# Designing a nanobody against an EFR1 family ferrodoxin

Our target was an EFR1 family ferrodoxin from Eubacteriales.

Target sequence, possibly a single domain: MLFYFTGTGNSLFVARQIEEHPISIPQVIHQENLEFSAERIGVAAPIYGHEVPPMVKEFLKRGTFHTDYFYMVLTYGNRHGGAAELAKQLCDECGIAVRYINVIQMVDNWLPGFVKRYARPRRFD

Starting nanobody, numbered sequentially along the chain: QVQLQESGGGLVQAGSSLRLACAATGSTISNRAVGWYRQAPGKQRGMVAIILTSGSPNYADSVKGRFTISRDNAKNTVYLQMNSLKPEDTATYYCHAADPGRRTVVGGAGGYWGQGTQVTVSS

Predicted structure:
Amino acid sequence: MLFYFTGTGNSLFVARQIEEHPISIPQVIHQENLEFSAERIGVAAPIYGHEVPPMVKEFLKRGTFHTDYFYMVLTYGNRHGGAAELAKQLCDECGIAVRYINVIQMVDNWLPGFVKRYARPRRFD
Amino acid sequence: QVQLQESGGGLVQAGSSLRLACAATGSTISNRAVGWYRQAPGKQRGMVAIILTSGSPNYADSVKGRFTISRDNAKNTVYLQMNSLKPEDTATYYCHAADPGRRTVVGGAGGYWGQGTQVTVSS
Repeated sequence: MLFYFTGTGNSLFVARQIEEHPISIPQVIHQENLEFSAERIGVAAPIYGHEVPPMVKEFLKRGTFHTDYFYMVLTYGNRHGGAAELAKQLCDECGIAVRYINVIQMVDNWLPGFVKRYARPRRFD
Repeated sequence: QVQLQESGGGLVQAGSSLRLACAATGSTISNRAVGWYRQAPGKQRGMVAIILTSGSPNYADSVKGRFTISRDNAKNTVYLQMNSLKPEDTATYYCHAADPGRRTVVGGAGGYWGQGTQVTVSS
């Protein structure tokens, strides 16, 4: 089960490499009850100034997740410094034990098929 | 406090069925998400199935279509029906009852665990 937020399509493109039918955060965020269960639950989102978008922050704060493995995939164009650490801190504040964060550079927004030269995975126990 | 007791494990041939039961005492589990987890020797413990308080189930990909989790709140018991068993299903199976309320649970953190029941599937 993989949720996504996308501005330019880069995060959706990456999400579709992991999951055939990822779930749009904007399409579910208006629900009163955000409760989900799956063997693996992930969130794919862009980074704007080292942080995830406000709607992604709201989703993580309001969501209830029952899973064996929670992960995040973050996309950026030019800078990513501290993004994984800030996302980990956000998950901790939300009570989410994130196991894996990957930060992926997207160098050409109109050609999302030409994805990343740099991936920066972080694993947490 | 909740005490969980698994039963229904055993040695069976591939293609057989088993039904595991997780009976709870001390307190109700009707207000808890309940999961079955399994651990084979030398492997990490992994999720098999979870049933939410709503009755909504979810399954690991390796068991979808073969296993069914169910809940009987009147008996304070959760079941795992395991059909078409494979040698890869050989493991100790553990029941887990999550803490009640709106907490995110990763890897069965917190809550209460049973002592496990052995399932062995021979080819």

All the structures and outcomes here were computed, and none was measured in an experiment.

## Design 1: P100L

P100L was predicted to destabilize the complex strongly. The binder's Pro100, in CDR3, had no steady contact with the target, yet with leucine there no reliable binding pose emerged. Proline restricts the backbone, so it may have been holding the loop in shape.

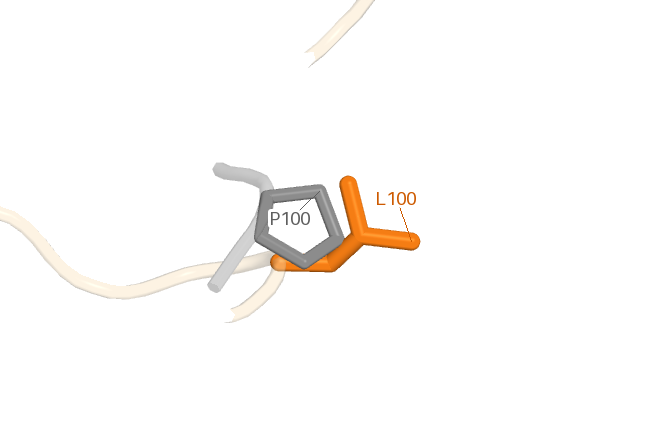
P100L overlaid on the parent's pose, with no target residue near enough to draw; in close-ups, old side chains are gray, new ones orange and target residues blue. Only one of the repeated predictions is pictured each time, with dashes for its possible hydrogen bonds; the text goes by what most predictions agree on, which may be fewer bonds.

## Design 2: T53S/G107N

T53S/G107N was predicted to stabilize the complex. In CDR2, Ser53 now brushed the target's Glu35, while binder Leu52 lost its packing against target Ser37 and His66. In CDR3, Asn107 kept glycine's backbone hydrogen bond to target Thr67. These contacts don't explain the gain, and neither edit can be credited alone. Both entered the parent sequence, our running best.

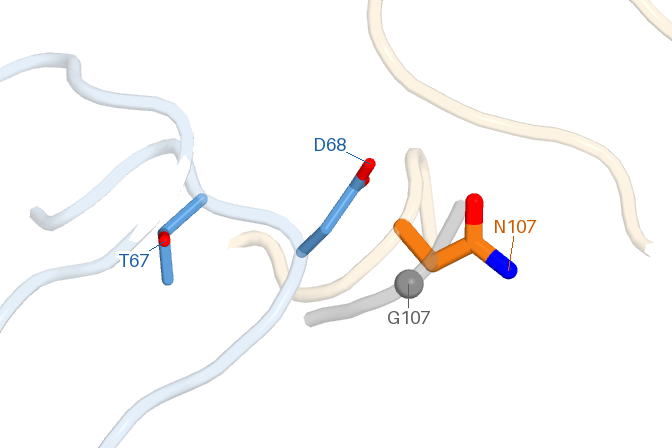
G107N beside target Thr67 and Asp68.

## Design 3: G101R/T104I

With G101R/T104I, the prediction was a less stable complex. Both positions lie in CDR3. Gly101 had grazed the target's Thr64, whereas arginine found no steady partner. Binder Ile104 kept threonine's contacts with target Phe65 and Ile96 and added Gly95. Either edit could have been responsible, and we kept neither.

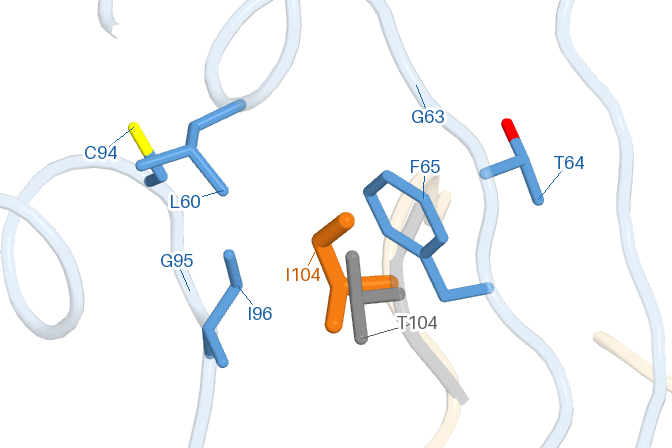
T104I among target residues including Phe65, Gly95 and Ile96.

## Design 4: T104I

On its own, T104I was also predicted to destabilize the complex, so the parent sequence stood. Isoleucine again reached the target's Gly95, and binder Leu52 regained target His66. Swapping a hydroxyl for hydrocarbon looks reasonable beside the target's greasy Phe65 and Ile96, and the contacts leave the loss unexplained.

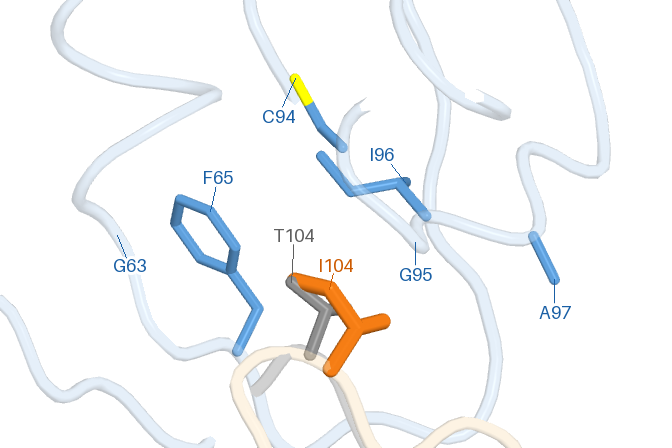
T104I with target Phe65, Gly95, Ile96 and Ala97.

## Design 5: A33G/I50M/L52K

A large destabilization was predicted for A33G/I50M/L52K, and we dropped it. In the parent sequence, Ala33 of CDR1 rested against target His66, Ile50 of CDR2 against target Ser37 and His66, and Leu52 against target Glu35. Afterwards there was no dependable pose. Lysine might have paired with the glutamate, but losing a methyl group and adding two flexible side chains perhaps loosened the whole patch.

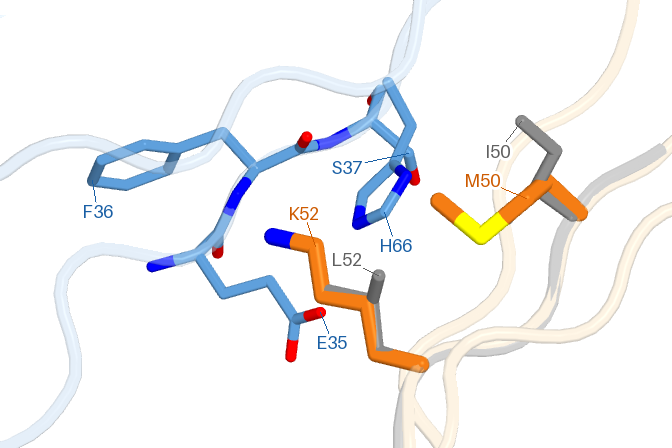
L52K and I50M overlaid on the parent's pose, near target Glu35, Phe36, Ser37 and His66.

## Design 6: T104L

T104L was predicted to weaken the complex sharply and was not kept. The binder's new leucine retained target Phe65 and Ile96 and reached Ala97, while binder Leu52 recovered target His66. So once again, more contact didn't mean a better design. Leucine lacks the branch next to the backbone that threonine and isoleucine share, which may explain why it fared worse than either.

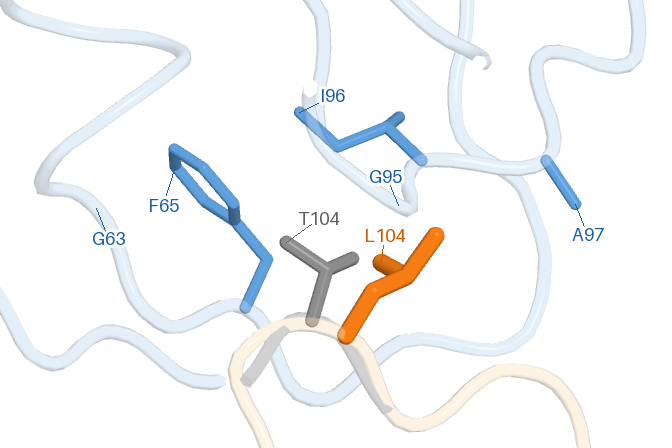
T104L with target Phe65, Gly95, Ile96 and Ala97.

## Design 7: V106I

V106I left the predicted stability about the same. Val106, in CDR3, lightly touched the target's Thr67, Asp68 and Ala97. Isoleucine added a glancing contact with target Phe70, and binder Leu52 again met target His66. There seemed to be room for an extra carbon but little reward, and the parent sequence stayed.

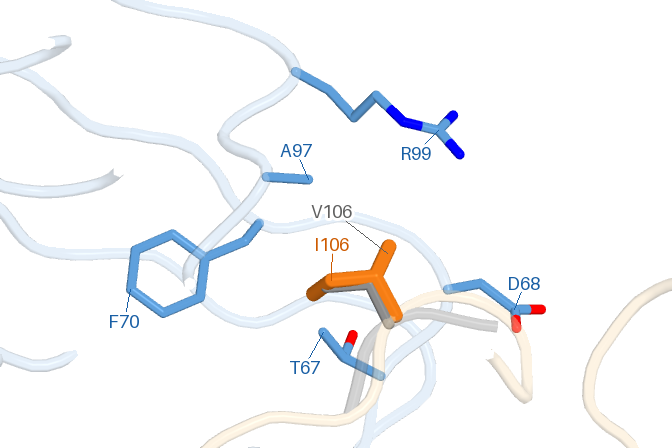
V106I near target Thr67, Asp68, Phe70 and Ala97.

## Design 8: A98S

For A98S, too, the complex was predicted to be about as stable as before. Alanine and serine at this CDR3 position both just skimmed the target's His66, so the added hydroxyl apparently found little to do. We did not adopt it here.

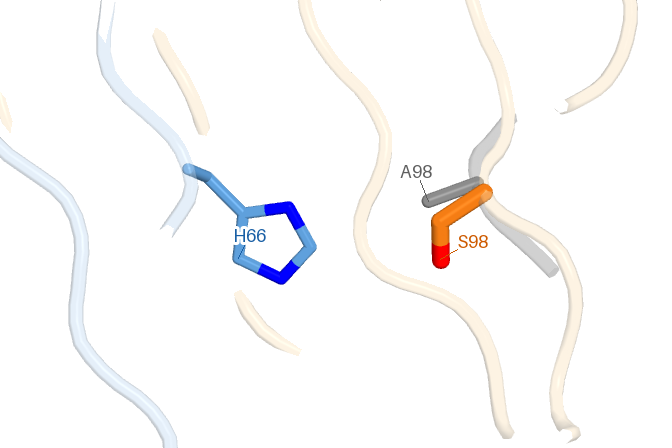
A98S next to target His66.

## Design 9: S54N/A98S/V106I

Together, S54N/A98S/V106I were predicted to stabilize the complex, and all three joined the parent sequence. CDR2 position 54 had no steady target contact before or after. Binder Ser98 still skimmed target His66, and binder Ile106 again grazed target Phe70. Since those two edits had been neutral singly, it is tempting to credit S54N. But it wasn't tested alone, and the contacts offer no clear cause.

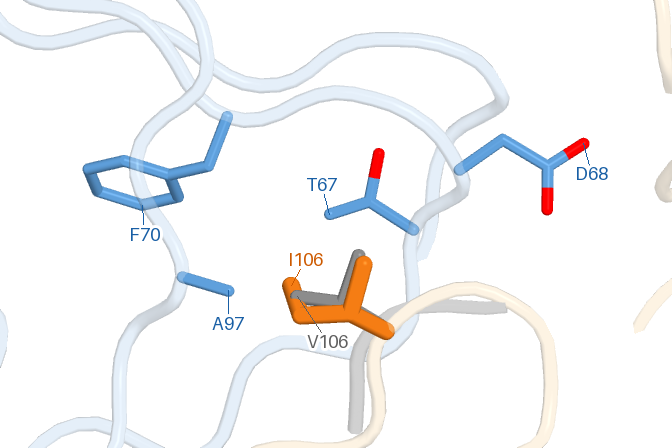
V106I with target Thr67, Asp68, Phe70 and Ala97.

## Design 10: S98Y/T104H/V105A

S98Y/T104H/V105A brought a steep drop in predicted stability and was discarded. Binder Tyr98 leaned on target Thr64 and His66, but binder His104 lost target Phe65, lying against Gly95 and Ile96. In CDR3, Val105 had packed against target His66 and made backbone hydrogen bonds with target Phe65 and Thr67, much as neighboring strands pair. Alanine, a poorer strand former, only brushed the latter two. The salt bridge from framework Asp61 to target Arg40 also went, suggesting a wider disturbance.

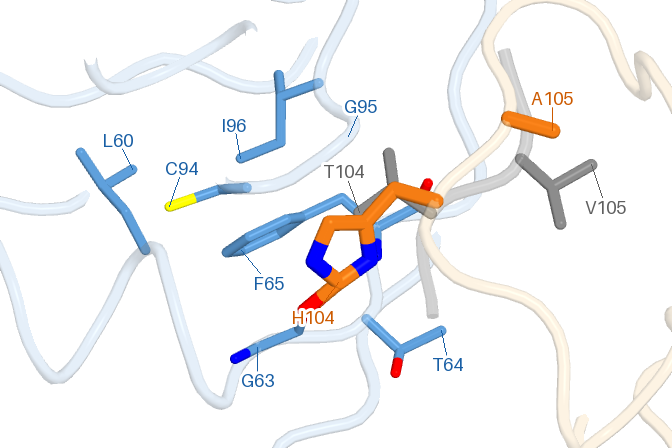
T104H and V105A near target Thr64, Phe65, Gly95 and Ile96.

## Design 11: L52N/S53D

L52N/S53D was predicted to destabilize the complex greatly, and the parent sequence remained. Binder Leu52 had covered target Glu35, Phe36 and His66. Asparagine kept only Glu35 of these, adding a hydrogen bond to target Ser37. Meanwhile, binder Asp53 put a negative charge near that glutamate, which probably repelled it. Binder Asn58 also lost target Ala38, and the salt bridge to target Arg40 broke.

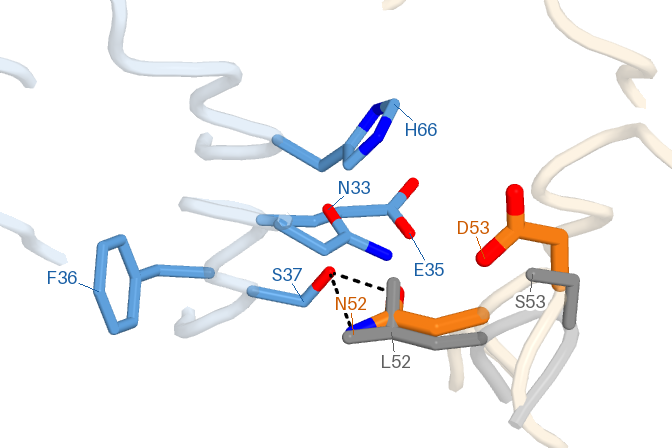
L52N and S53D facing target Glu35, Phe36, Ser37 and His66.

## Design 12: I50L

The single edit I50L was predicted to make the complex far less stable, so we kept isoleucine. Leucine held on to target His66 but lost Ser37. In the framework, Met47 gained target Thr67 and lost Glu39, and Asp61 lost its salt bridge to target Arg40. The two isomers differ only in branching, so shape evidently mattered, perhaps in seating the nearby framework.

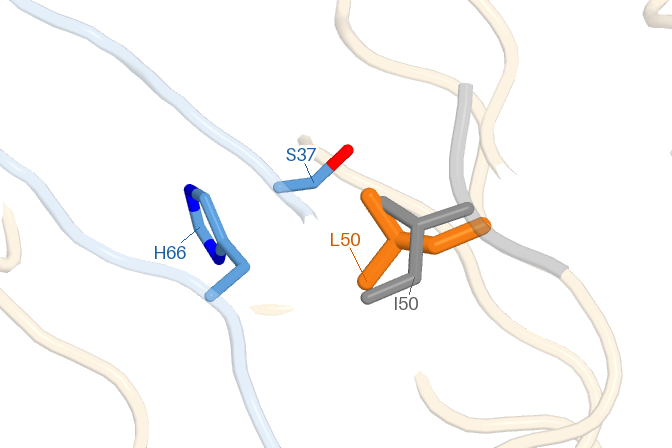
I50L beside target Ser37 and His66.

## Design 13: T104I

On the current parent sequence, T104I was predicted to stabilize the complex, and it was carried forward. As before, isoleucine contacted target Phe65, Gly95 and Ile96. This time, though, its CDR3 neighbor Arg103 gained hydrogen bonds to the backbone of target Leu60, Gly63 and Cys94, while binder Ile50 lost target His66. Arginine can donate to several carbonyls at once, which plausibly explains the gain. The only sequence difference from design 4 was S54N/A98S/V106I, so the edit's value depended on its background.

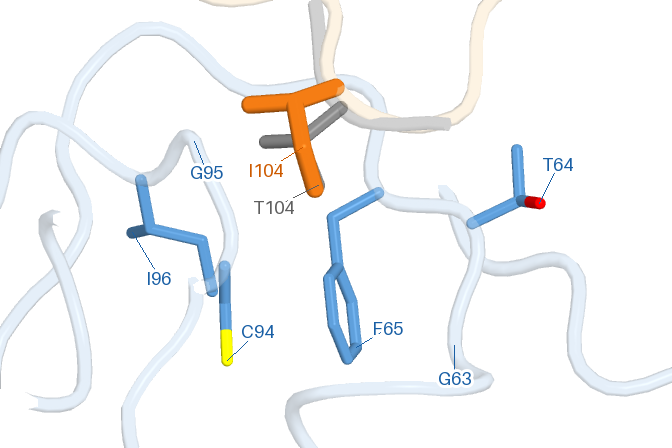
T104I among target Gly63, Phe65, Cys94, Gly95 and Ile96.

## Design 14: V105H/I106L

V105H/I106L lowered the predicted stability of the complex and was set aside. Binder His105 preserved the backbone bonds to target Phe65 and Thr67 and the packing against His66. Binder Leu106 kept target Ala97 and added Thr67. The contacts show no obvious fault, but both edits removed a beta-branched residue, a type that favors an extended backbone.

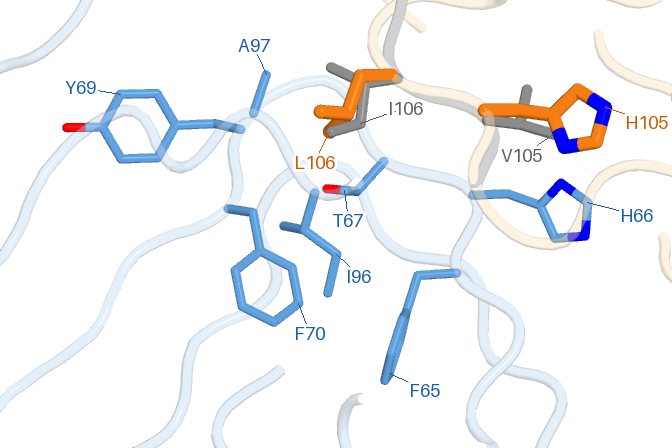
I106L and V105H along target Phe65, His66, Thr67 and Ala97.

## Design 15: N58G

No real change in stability was predicted for N58G, and the parent sequence kept its asparagine. That CDR2 side chain had hydrogen-bonded to the backbone of target Ser37 and lain against Ser37 and Ala38; glycine merely brushed Ser37. However, binder Ile50 regained target His66, and binder Leu52 picked up target Phe36 and Ser37, possibly making up the difference.

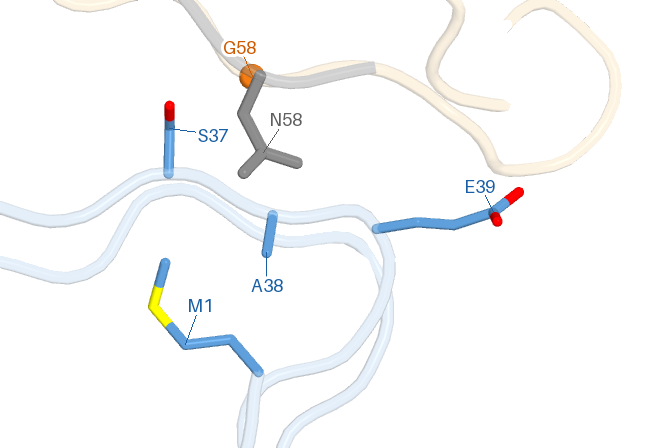
N58G near target Ser37, Ala38 and Glu39.

## Design 16: I50F/L52I/V105I

I50F/L52I/V105I was predicted to destabilize the complex severely and went no further. The original side chains had met target Ser37, Glu35 and His66, and the variant had no trustworthy pose. All three replacements were hydrophobic, so greasiness alone wasn't enough. Given design 12, bulky Phe50 in the binder is a reasonable suspect, though it was not isolated.

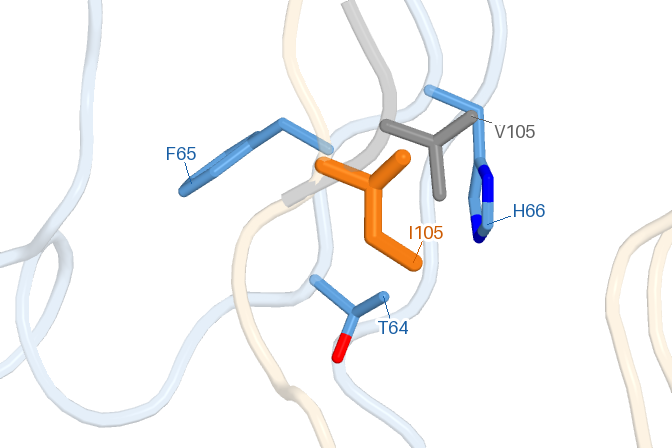
V105I with target Thr64, Phe65 and His66.

## Design 17: N54T/V105L

The complex was predicted to be much less stable with N54T/V105L, so neither edit was retained. Binder Thr54 grazed target Asn33, as asparagine had. Binder Leu105 kept the backbone bonds and the contact with target His66, which binder Ile50 also regained. The contacts don't account for so large a loss, although leucine may fit this strand-like stretch less well than valine.

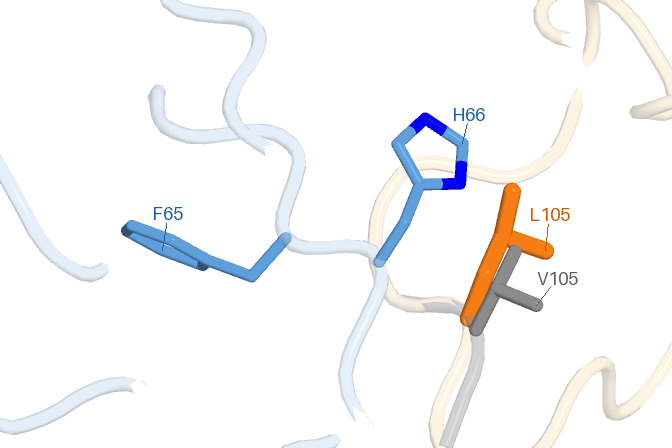
V105L beside target Phe65 and His66.

## Design 18: L52D/N54I/R103N

For L52D/N54I/R103N, the prediction was heavy destabilization, and we rejected it. No credible pose remained. Binder Arg103 had hydrogen-bonded to the backbone of target Leu60, Lys61, Gly63 and Cys94, a span that asparagine is probably too short to cover. Binder Asp52 would also bring a negative charge toward target Glu35, while position 54 had only grazed target Asn33. We can't divide the blame among the three.

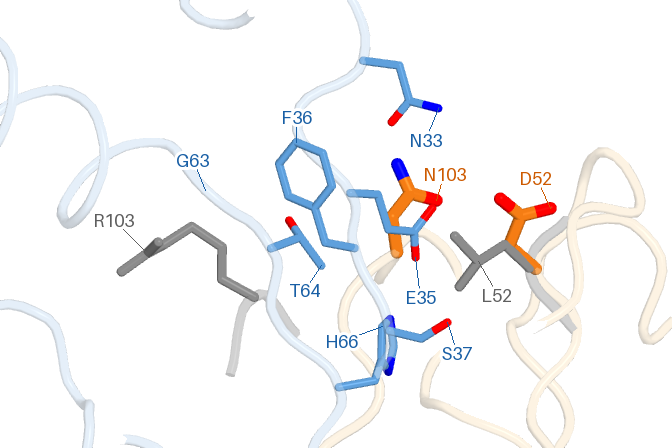
R103N and L52D overlaid on the parent's pose, near target Glu35, Ser37, Gly63, Thr64 and His66.

## What this target wants

The best sequence came from design 13 and carried T53S/S54N/A98S/T104I/V106I/G107N. It was predicted, with a confident interface, to form a far more stable complex than the starting nanobody.

Final sequence: QVQLQESGGGLVQAGSSLRLACAATGSTISNRAVGWYRQAPGKQRGMVAIILSNGSPNYADSVKGRFTISRDNAKNTVYLQMNSLKPEDTATYYCHASDPGRRIVINGAGGYWGQGTQVTVSS

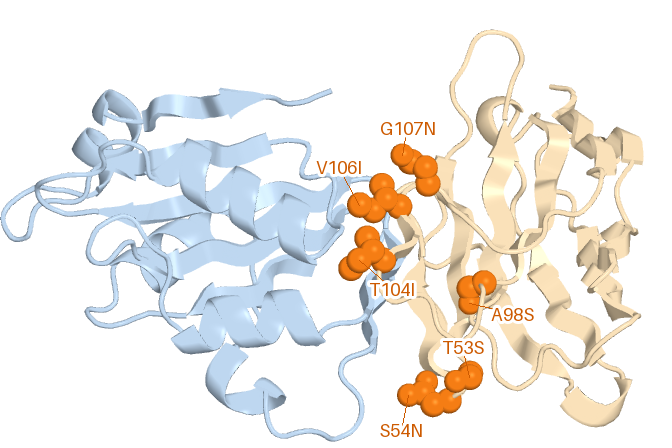
The whole final complex, with the target pale blue, the binder pale orange and side chains that differ from the start as orange spheres.

The predictions favored a CDR3 running along the target's Phe65 to Thr67 strand, held by backbone hydrogen bonds from binder residues 103, 105 and 107. Position 103 suited a long hydrogen-bond donor, arginine, reaching the backbone of target Leu60, Lys61, Gly63 and Cys94. Beta-branched side chains suited 104 to 106: isoleucine against target Phe65 and Ile96, though only in the later background, valine against His66, and valine or isoleucine near Ala97. Every replacement of binder Val105 lost ground, always in company with other edits.

Elsewhere on the binder, the predictions favored keeping small Ala33 against target His66, Ile50 against target Ser37, and nonpolar Leu52 against target Glu35 and His66. The framework contributed Met47, against target Ala38 and Glu39, and acidic Asp61, paired with target Arg40. Binder Asn58 appeared dispensable.

They disfavored leucine at binder positions 50, 100 and 104, and designs that put acidic side chains near target Glu35 also fared poorly. Above all, they favored side chains of the right shape for their background over ones that simply touched more of the target.